The target was a stage 0 sporulation protein A homolog from Butyrivibrio. Its binding site lay near the C terminus, where a helix, a short strand and the tail of the chain presented a largely hydrophobic surface.

Target sequence: MDIGTFNIAICDDDRELHNEIIGLCNSFFIDKKVNYKVYSYYSGEEIIKETDRHIDLVFLDIEMGGIDGLSVMERLEKMPNVLNIVFVSSHHEFAGDAYGYKTLGFIQKPIKETDFNSRIQKVYKRVISDALVVFSDNCGDYHLRKSDIIYLKADSNYCDIHTIQKTIVTSYTLKKCESILGGMPFLRVHRSYLINVNKISNLSGAYINLITKESIPIGKSYKDTALRSYRQYLYEGMSV

Starting minibinder, 68 residues: MKMDLEKGRRNLEELGFTEEQAQYLISSQSRAFGLSEEEAEELLLFSIENGLADPEEGFRAFQEARAQ

In silico complex, binder last:
Amino acid sequence: MDIGTFNIAICDDDRELHNEIIGLCNSFFIDKKVNYKVYSYYSGEEIIKETDRHIDLVFLDIEMGGIDGLSVMERLEKMPNVLNIVFVSSHHEFAGDAYGYKTLGFIQKPIKETDFNSRIQKVYKRVISDALVVFSDNCGDYHLRKSDIIYLKADSNYCDIHTIQKTIVTSYTLKKCESILGGMPFLRVHRSYLINVNKISNLSGAYINLITKESIPIGKSYKDTALRSYRQYLYEGMSV
Amino acid sequence: MKMDLEKGRRNLEELGFTEEQAQYLISSQSRAFGLSEEEAEELLLFSIENGLADPEEGFRAFQEARAQ
Repeated sequence: MDIGTFNIAICDDDRELHNEIIGLCNSFFIDKKVNYKVYSYYSGEEIIKETDRHIDLVFLDIEMGGIDGLSVMERLEKMPNVLNIVFVSSHHEFAGDAYGYKTLGFIQKPIKETDFNSRIQKVYKRVISDALVVFSDNCGDYHLRKSDIIYLKADSNYCDIHTIQKTIVTSYTLKKCESILGGMPFLRVHRSYLINVNKISNLSGAYINLITKESIPIGKSYKDTALRSYRQYLYEGMSV
Repeated sequence: MKMDLEKGRRNLEELGFTEEQAQYLISSQSRAFGLSEEEAEELLLFSIENGLADPEEGFRAFQEARAQ
């Protein structure tokens, strides 16, 4: 699995906080197989001018001088190069205020390593789940984002990879494709079907209905294991 | 996103969530998001109906759906 460089921005006028967060990032990523970079912005004005650099996560201080952090968040919500925001605040009561679309929560100062690790782990999982996968076979090279894949169907000697844009054909077996995709959110529900559980709309008896309105049969021998796995995925994901 | 709580309840039962698992999620999300237990149950059913495993994403979508 290859996600390239995980880009983190810190937006806080306190330079010592930048050093603290950088240290926590180093500790979190030391045993990960991913490159990361941390970019420091010392004012809201500085970060809102950053229109070119891809930023997976901003740690944003709501208590900065100048324009306040909620005003900065409103601007970042409209910037396509910024994906996720975590607020850093001395005020715990800020939780439950209006979140923007990209806001993943907050960390209360003084920063505890366990709180930091919990928040960055969630963002890391999101970035991993949207990682590129490469299928290189005799039909060609296919670069796909996992989040663009809806399901795979075995069809004779080939597999059809159904994505949000088009269907791609690979000569890999469904088992090989499953190995390349690396497990959840991809779930084997039938001898011929591997689905992205994030694309499920609902269950209906022996079928899984996708957000595309397609229905996928659940193989009888797969049903108990597939439902248990999906339940556990939801349970673990929803646990706060 | 759909706000069909009876569909969410049917999905929760079909997936085989135990009463203990459902109550744990309700209590923890009630505490995390400042919701009543009734509201947190609605959030759980909404999240199950729409396949939203991420609690913050689910909460944001839930609030948006309720506002309509």

All structures, and the effect of each change on binding, were computed rather than measured. Each design was built on the baseline, the best design up to that point, and compared with it. Changes were always in the binder, and residues numbered above 68 belong to the target.

## Design 1: F17Q

The F17Q variant's predicted affinity for the target decreased sharply. F17, in the loop after helix 1, had rested against target R231 and Y235, whereas the variant could not be placed reliably. A polar amide was probably a poor substitute for the broad aromatic ring.

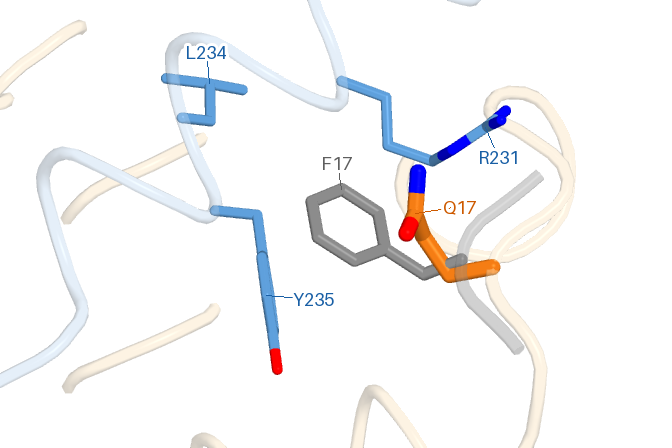
F17Q laid onto the baseline pose, with the old side chain gray, the new one orange and target R231, L234 and Y235 blue. Each close-up shows one of several predicted models, with close polar atoms joined by dashes; the discussion ignores those that don't recur across predictions.

## Design 2: A53D

With A53D, the modelled complex seemed more loosely bound. This loop residue kept its contacts with target Y233 and L234 and its main-chain hydrogen bond with M238, and added a hydrogen bond to Y233. The cost of partly burying a charge may have outweighed that addition.

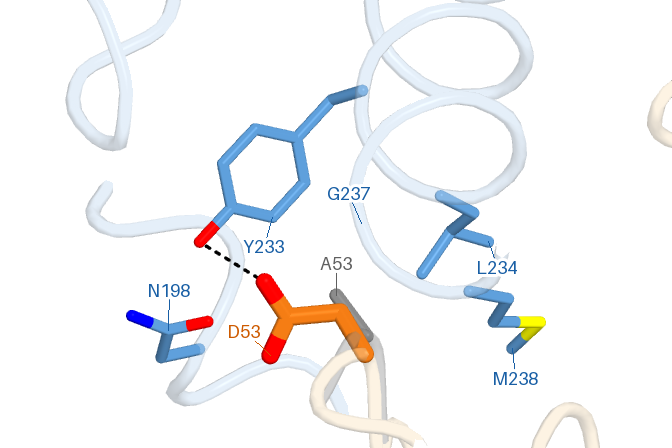
A53D beside target Y233, L234 and M238.

## Design 3: F17L

F17L seemed to diminish predicted affinity greatly. Without the ring against target R231 and Y235, no dependable binding mode emerged. Leucine is also nonpolar, so size or flatness probably mattered beyond hydrophobicity.

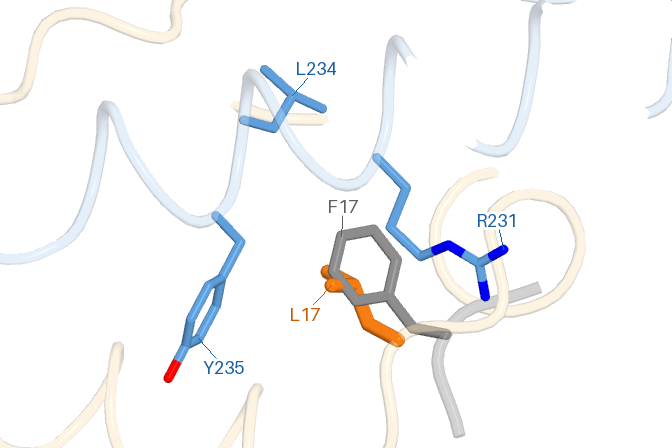
F17L with target R231, L234 and Y235.

## Design 4: E56R

Following E56R, predicted binding was essentially unaltered. In helix 4, salt bridges to target R119 and K122 gave way to contacts with Y99 and L104. Either the two arrangements balanced or neither contributed much, and the change was not retained.

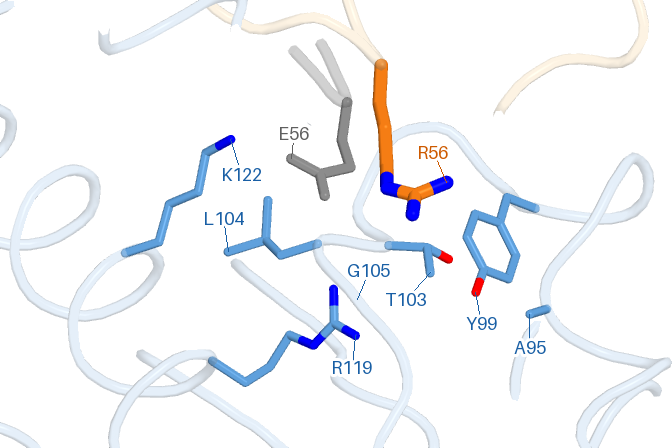
E56R among target Y99, L104, R119 and K122.

## Design 5: L15R

The L15R variant's computed affinity fell steeply. L15, in helix 1, had nestled against target L203 and Y230 while its backbone hydrogen-bonded to R231. Arginine left the binder's position uncertain, plausibly because it brought positive charge into a nonpolar patch beside another arginine.

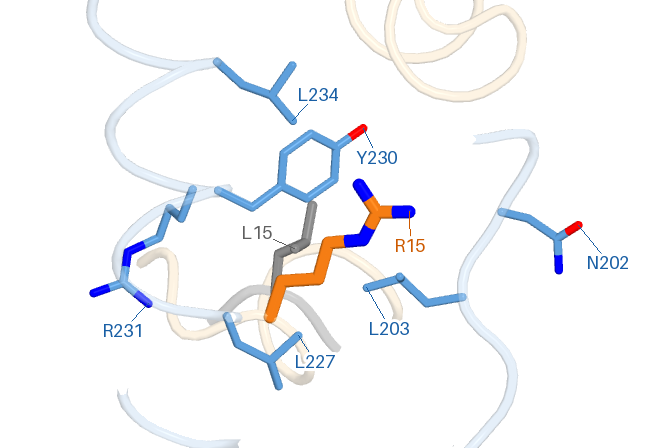
L15R laid onto the baseline pose near target L203, Y230 and R231.

## Design 6: Q21F

With Q21F, the complex was predicted to be much more loosely bound. Q21, in helix 2, had lain against target Y235, and the variant had no trustworthy placement. A rigid ring may have crowded the space where binder F17 and Y24 already met that tyrosine.

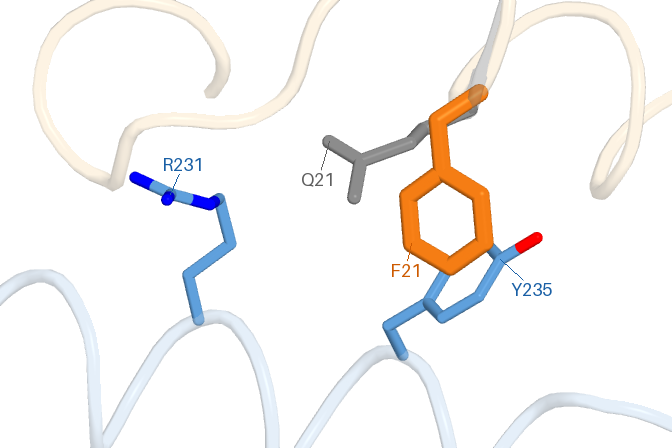
Q21F superposed on the baseline pose with target R231 and Y235.

## Design 7: K7Y and Q29V

Together, K7Y and Q29V seemed to diminish modelled affinity severely. K7 in helix 1 had only grazed target N202, while Q29 in helix 2 had hydrogen-bonded to the M238 backbone. No reliable complex was obtained. Valine's side chain cannot form that bond, but neither change was tested alone.

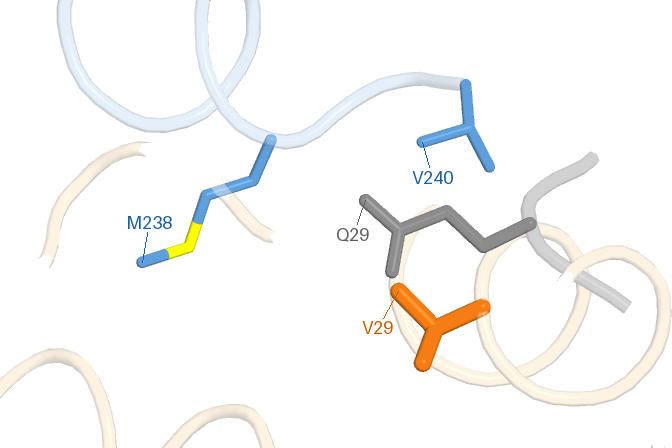
Q29V beside target M238 and V240.

## Design 8: Q21E and G51A

Following Q21E and G51A, predicted binding was enhanced. E21 kept the contact with target Y235 and added a salt bridge to R231, supplying a complementary charge with little alteration in shape. In the loop after helix 3, G51 had merely brushed target Y230, whereas A51 settled against the nonpolar I200. Either change or both could have helped, and both entered the baseline.

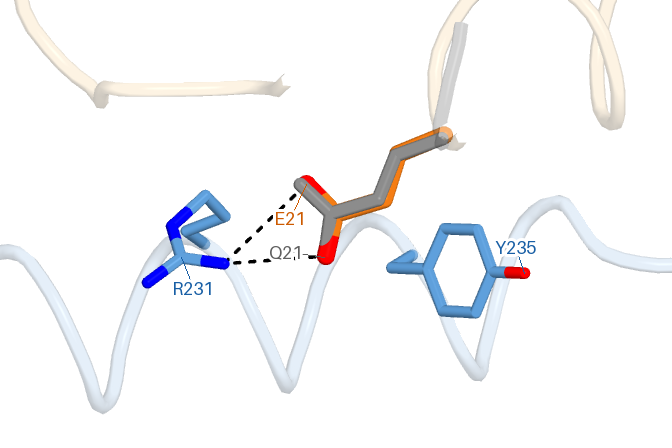
Q21E with target R231 and Y235.

## Design 9: A51T

The A51T variant's predicted affinity decreased. Threonine preserved the contact with target I200 and added a hydrogen bond to its backbone, so the contacts did not explain the decline. A branched side chain may have suited the loop less well.

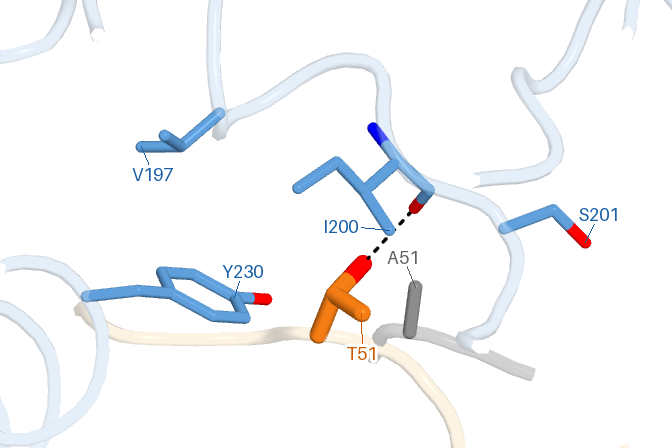
A51T near target I200, S201 and Y230.

## Design 10: F17L

With F17L on the updated baseline, the modelled complex seemed far more loosely bound. F17 had touched target R231, L234 and Y235, and the leucine variant again lacked a credible placement. The nearby salt bridge from E21 apparently could not compensate for losing the ring.

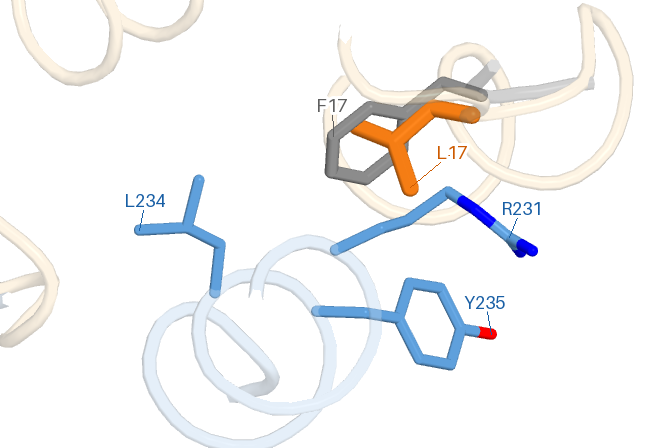
F17L laid onto the baseline pose beside target R231, L234 and Y235.

## Design 11: P55L

P55L seemed to diminish computed affinity greatly. P55, in helix 4, had sat against target V240, but with leucine the binding mode was unresolved. Proline's compact ring and constrained backbone may have shaped this region to fit the target's tail.

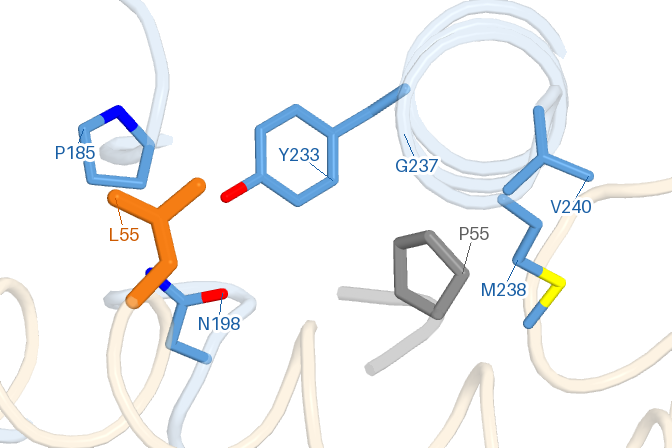
P55L superposed on the baseline pose near target M238 and V240.

## Design 12: L15H and E21D

Following L15H and E21D, predicted binding was strongly reduced, and the binder could not be positioned with confidence. Histidine put a polar ring where leucine had met target L203 and Y230, and aspartate shortened the side chain that had reached R231 and Y235. Their contributions could not be separated.

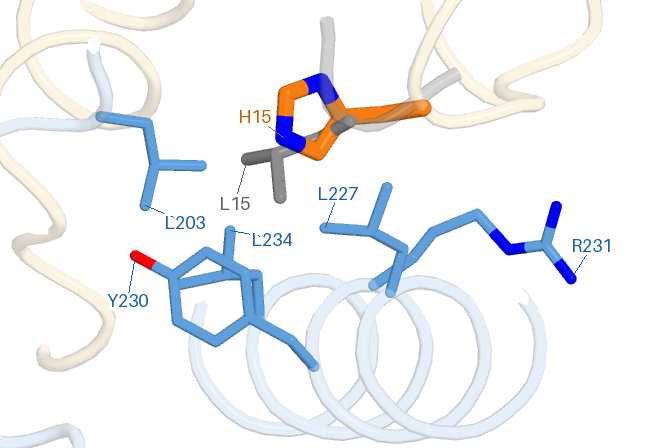
L15H among target L203, L227, Y230 and R231.

## Design 13: F17Q and R60K

The computed affinity of the variant carrying F17Q and R60K dropped sharply, and no dependable complex emerged. F17 had lain against target R231, L234 and Y235, whereas R60 in helix 4 had scarcely reached P80. F17Q was the likelier cause, given its effect alone in design 1.

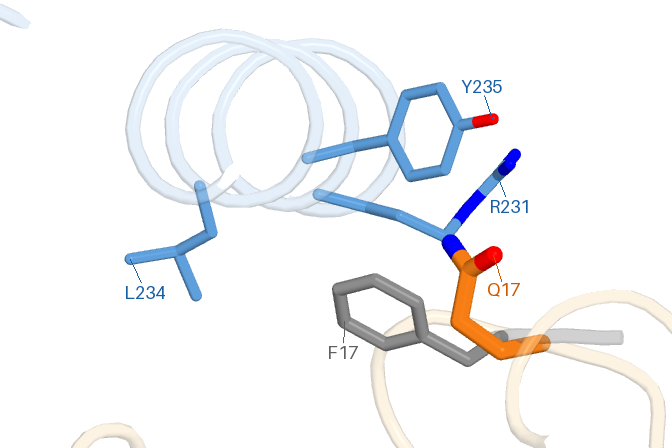
F17Q laid onto the baseline pose with target R231, L234 and Y235.

## Design 14: A53D

With A53D on the updated baseline, the modelled complex seemed about as tightly bound. The contact with target Y233 and the main-chain bond with M238 persisted. Elsewhere, binder L15 gained a contact with L227 and binder K7 lost one with N202. Any cost of aspartate therefore appeared to depend on its surroundings. The change was not retained.

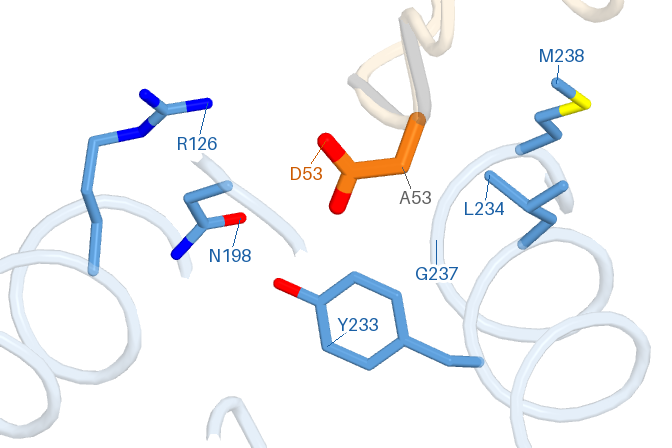
A53D near target Y233, L234 and M238, with the baseline binder laid onto the new pose.

## Design 15: E49Q

E49Q seemed to enhance predicted affinity and joined the baseline. This helix 3 residue made only glancing contact with target S201 and N202 both before and after, so the contacts did not explain the gain. Removing a charge at the rim might have lowered the cost of displacing water.

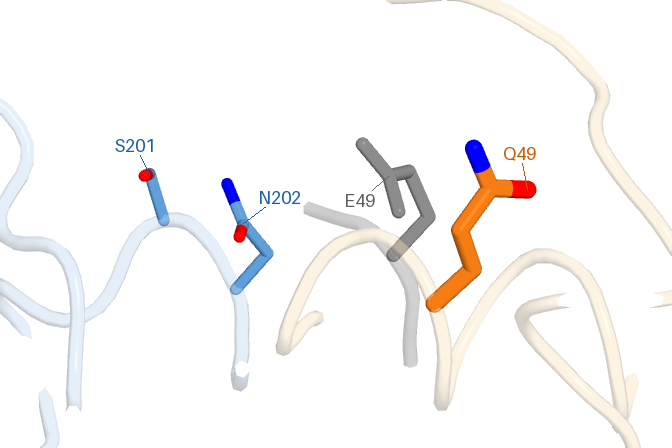
E49Q beside target S201 and N202.

## Design 16: G16Y

Following G16Y, computed binding was greatly reduced. The backbone of this loop glycine had hydrogen-bonded to target R231, whereas tyrosine only skimmed D224 and R231. Hydrogen bonds from the binder's L15 backbone to R231 and from K7 to N202 also disappeared. A new bond from binder S28 to the V240 backbone and a contact between A53 and L234 did not compensate. Glycine probably allowed the loop to turn its backbone toward R231.

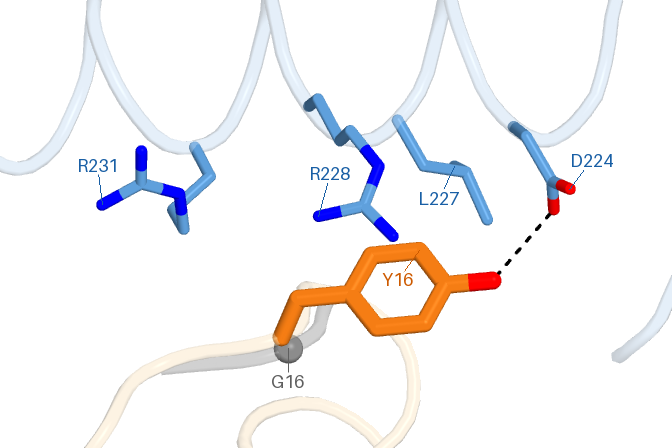
G16Y near target D224, L227, R228 and R231.

## Design 17: E14F and A53S

With E14F and A53S, the variant's predicted affinity was roughly maintained. E14 in helix 1 had hardly met target L227, while F14 lay against G205, I218, K223 and L227. S53 kept the main-chain bond with M238 but lost alanine's contact with Y233. The changes may have offset each other or both been neutral, and neither was retained.

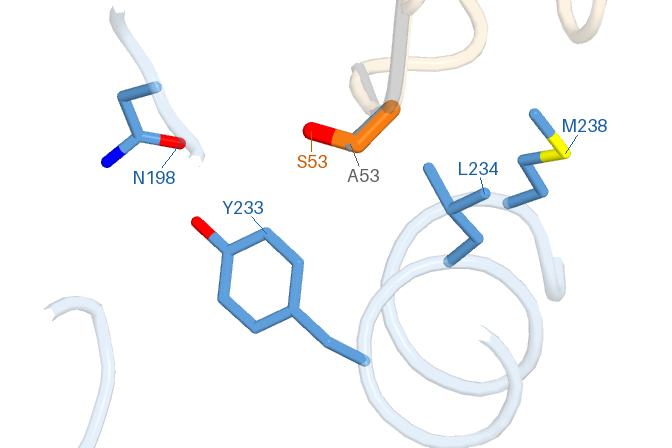
A53S with target Y233, L234 and M238.

## Final design and target preferences

The best design was design 15, which carried Q21E, E49Q and G51A. It was predicted to bind far better than the starting binder, and its interface was modelled with confidence.

Final sequence: MKMDLEKGRRNLEELGFTEEEAQYLISSQSRAFGLSEEEAEELLLFSIQNALADPEEGFRAFQEARAQ

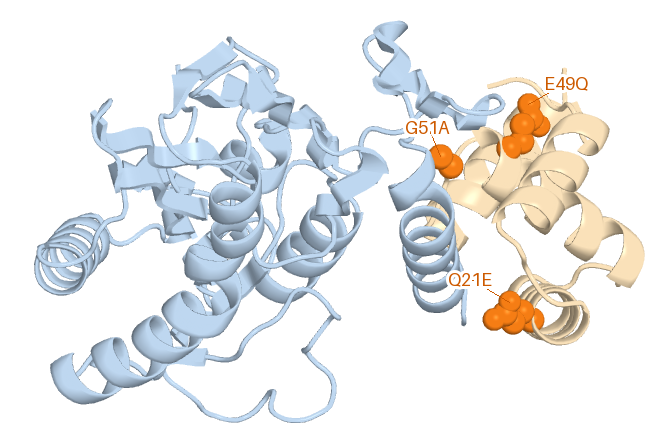
The final complex, with the target pale blue, the binder pale orange and side chains differing from the start as orange spheres.

The predictions favored a binder that gripped the target's last helix, with leucine at 15 against L203, L227 and Y230, glycine at 16 offering its backbone to R231, and phenylalanine at 17 against R231 and Y235. Along the end of that helix and the tail, binder Y24, L25, A32, I48 and P55 provided largely nonpolar cover, while Q29 and A53 hydrogen-bonded to the M238 backbone. Of those covering residues, only P55 was varied, and proline was strongly preferred to leucine. Glutamate at 21 beside R231 and a small alanine at 51 beside I200 were favored as a pair, and neutral glutamine was favored at 49.

The predictions argued against positive charge at 15, loss of the ring at 17, bulky aromatics at 16 or 21, and threonine at 51. Aspartate at 53 was neutral at best, whereas position 56 tolerated charge reversal. Overall, they favored preserving the close nonpolar fit and backbone hydrogen bonds over adding polar side chains at 51 or 53.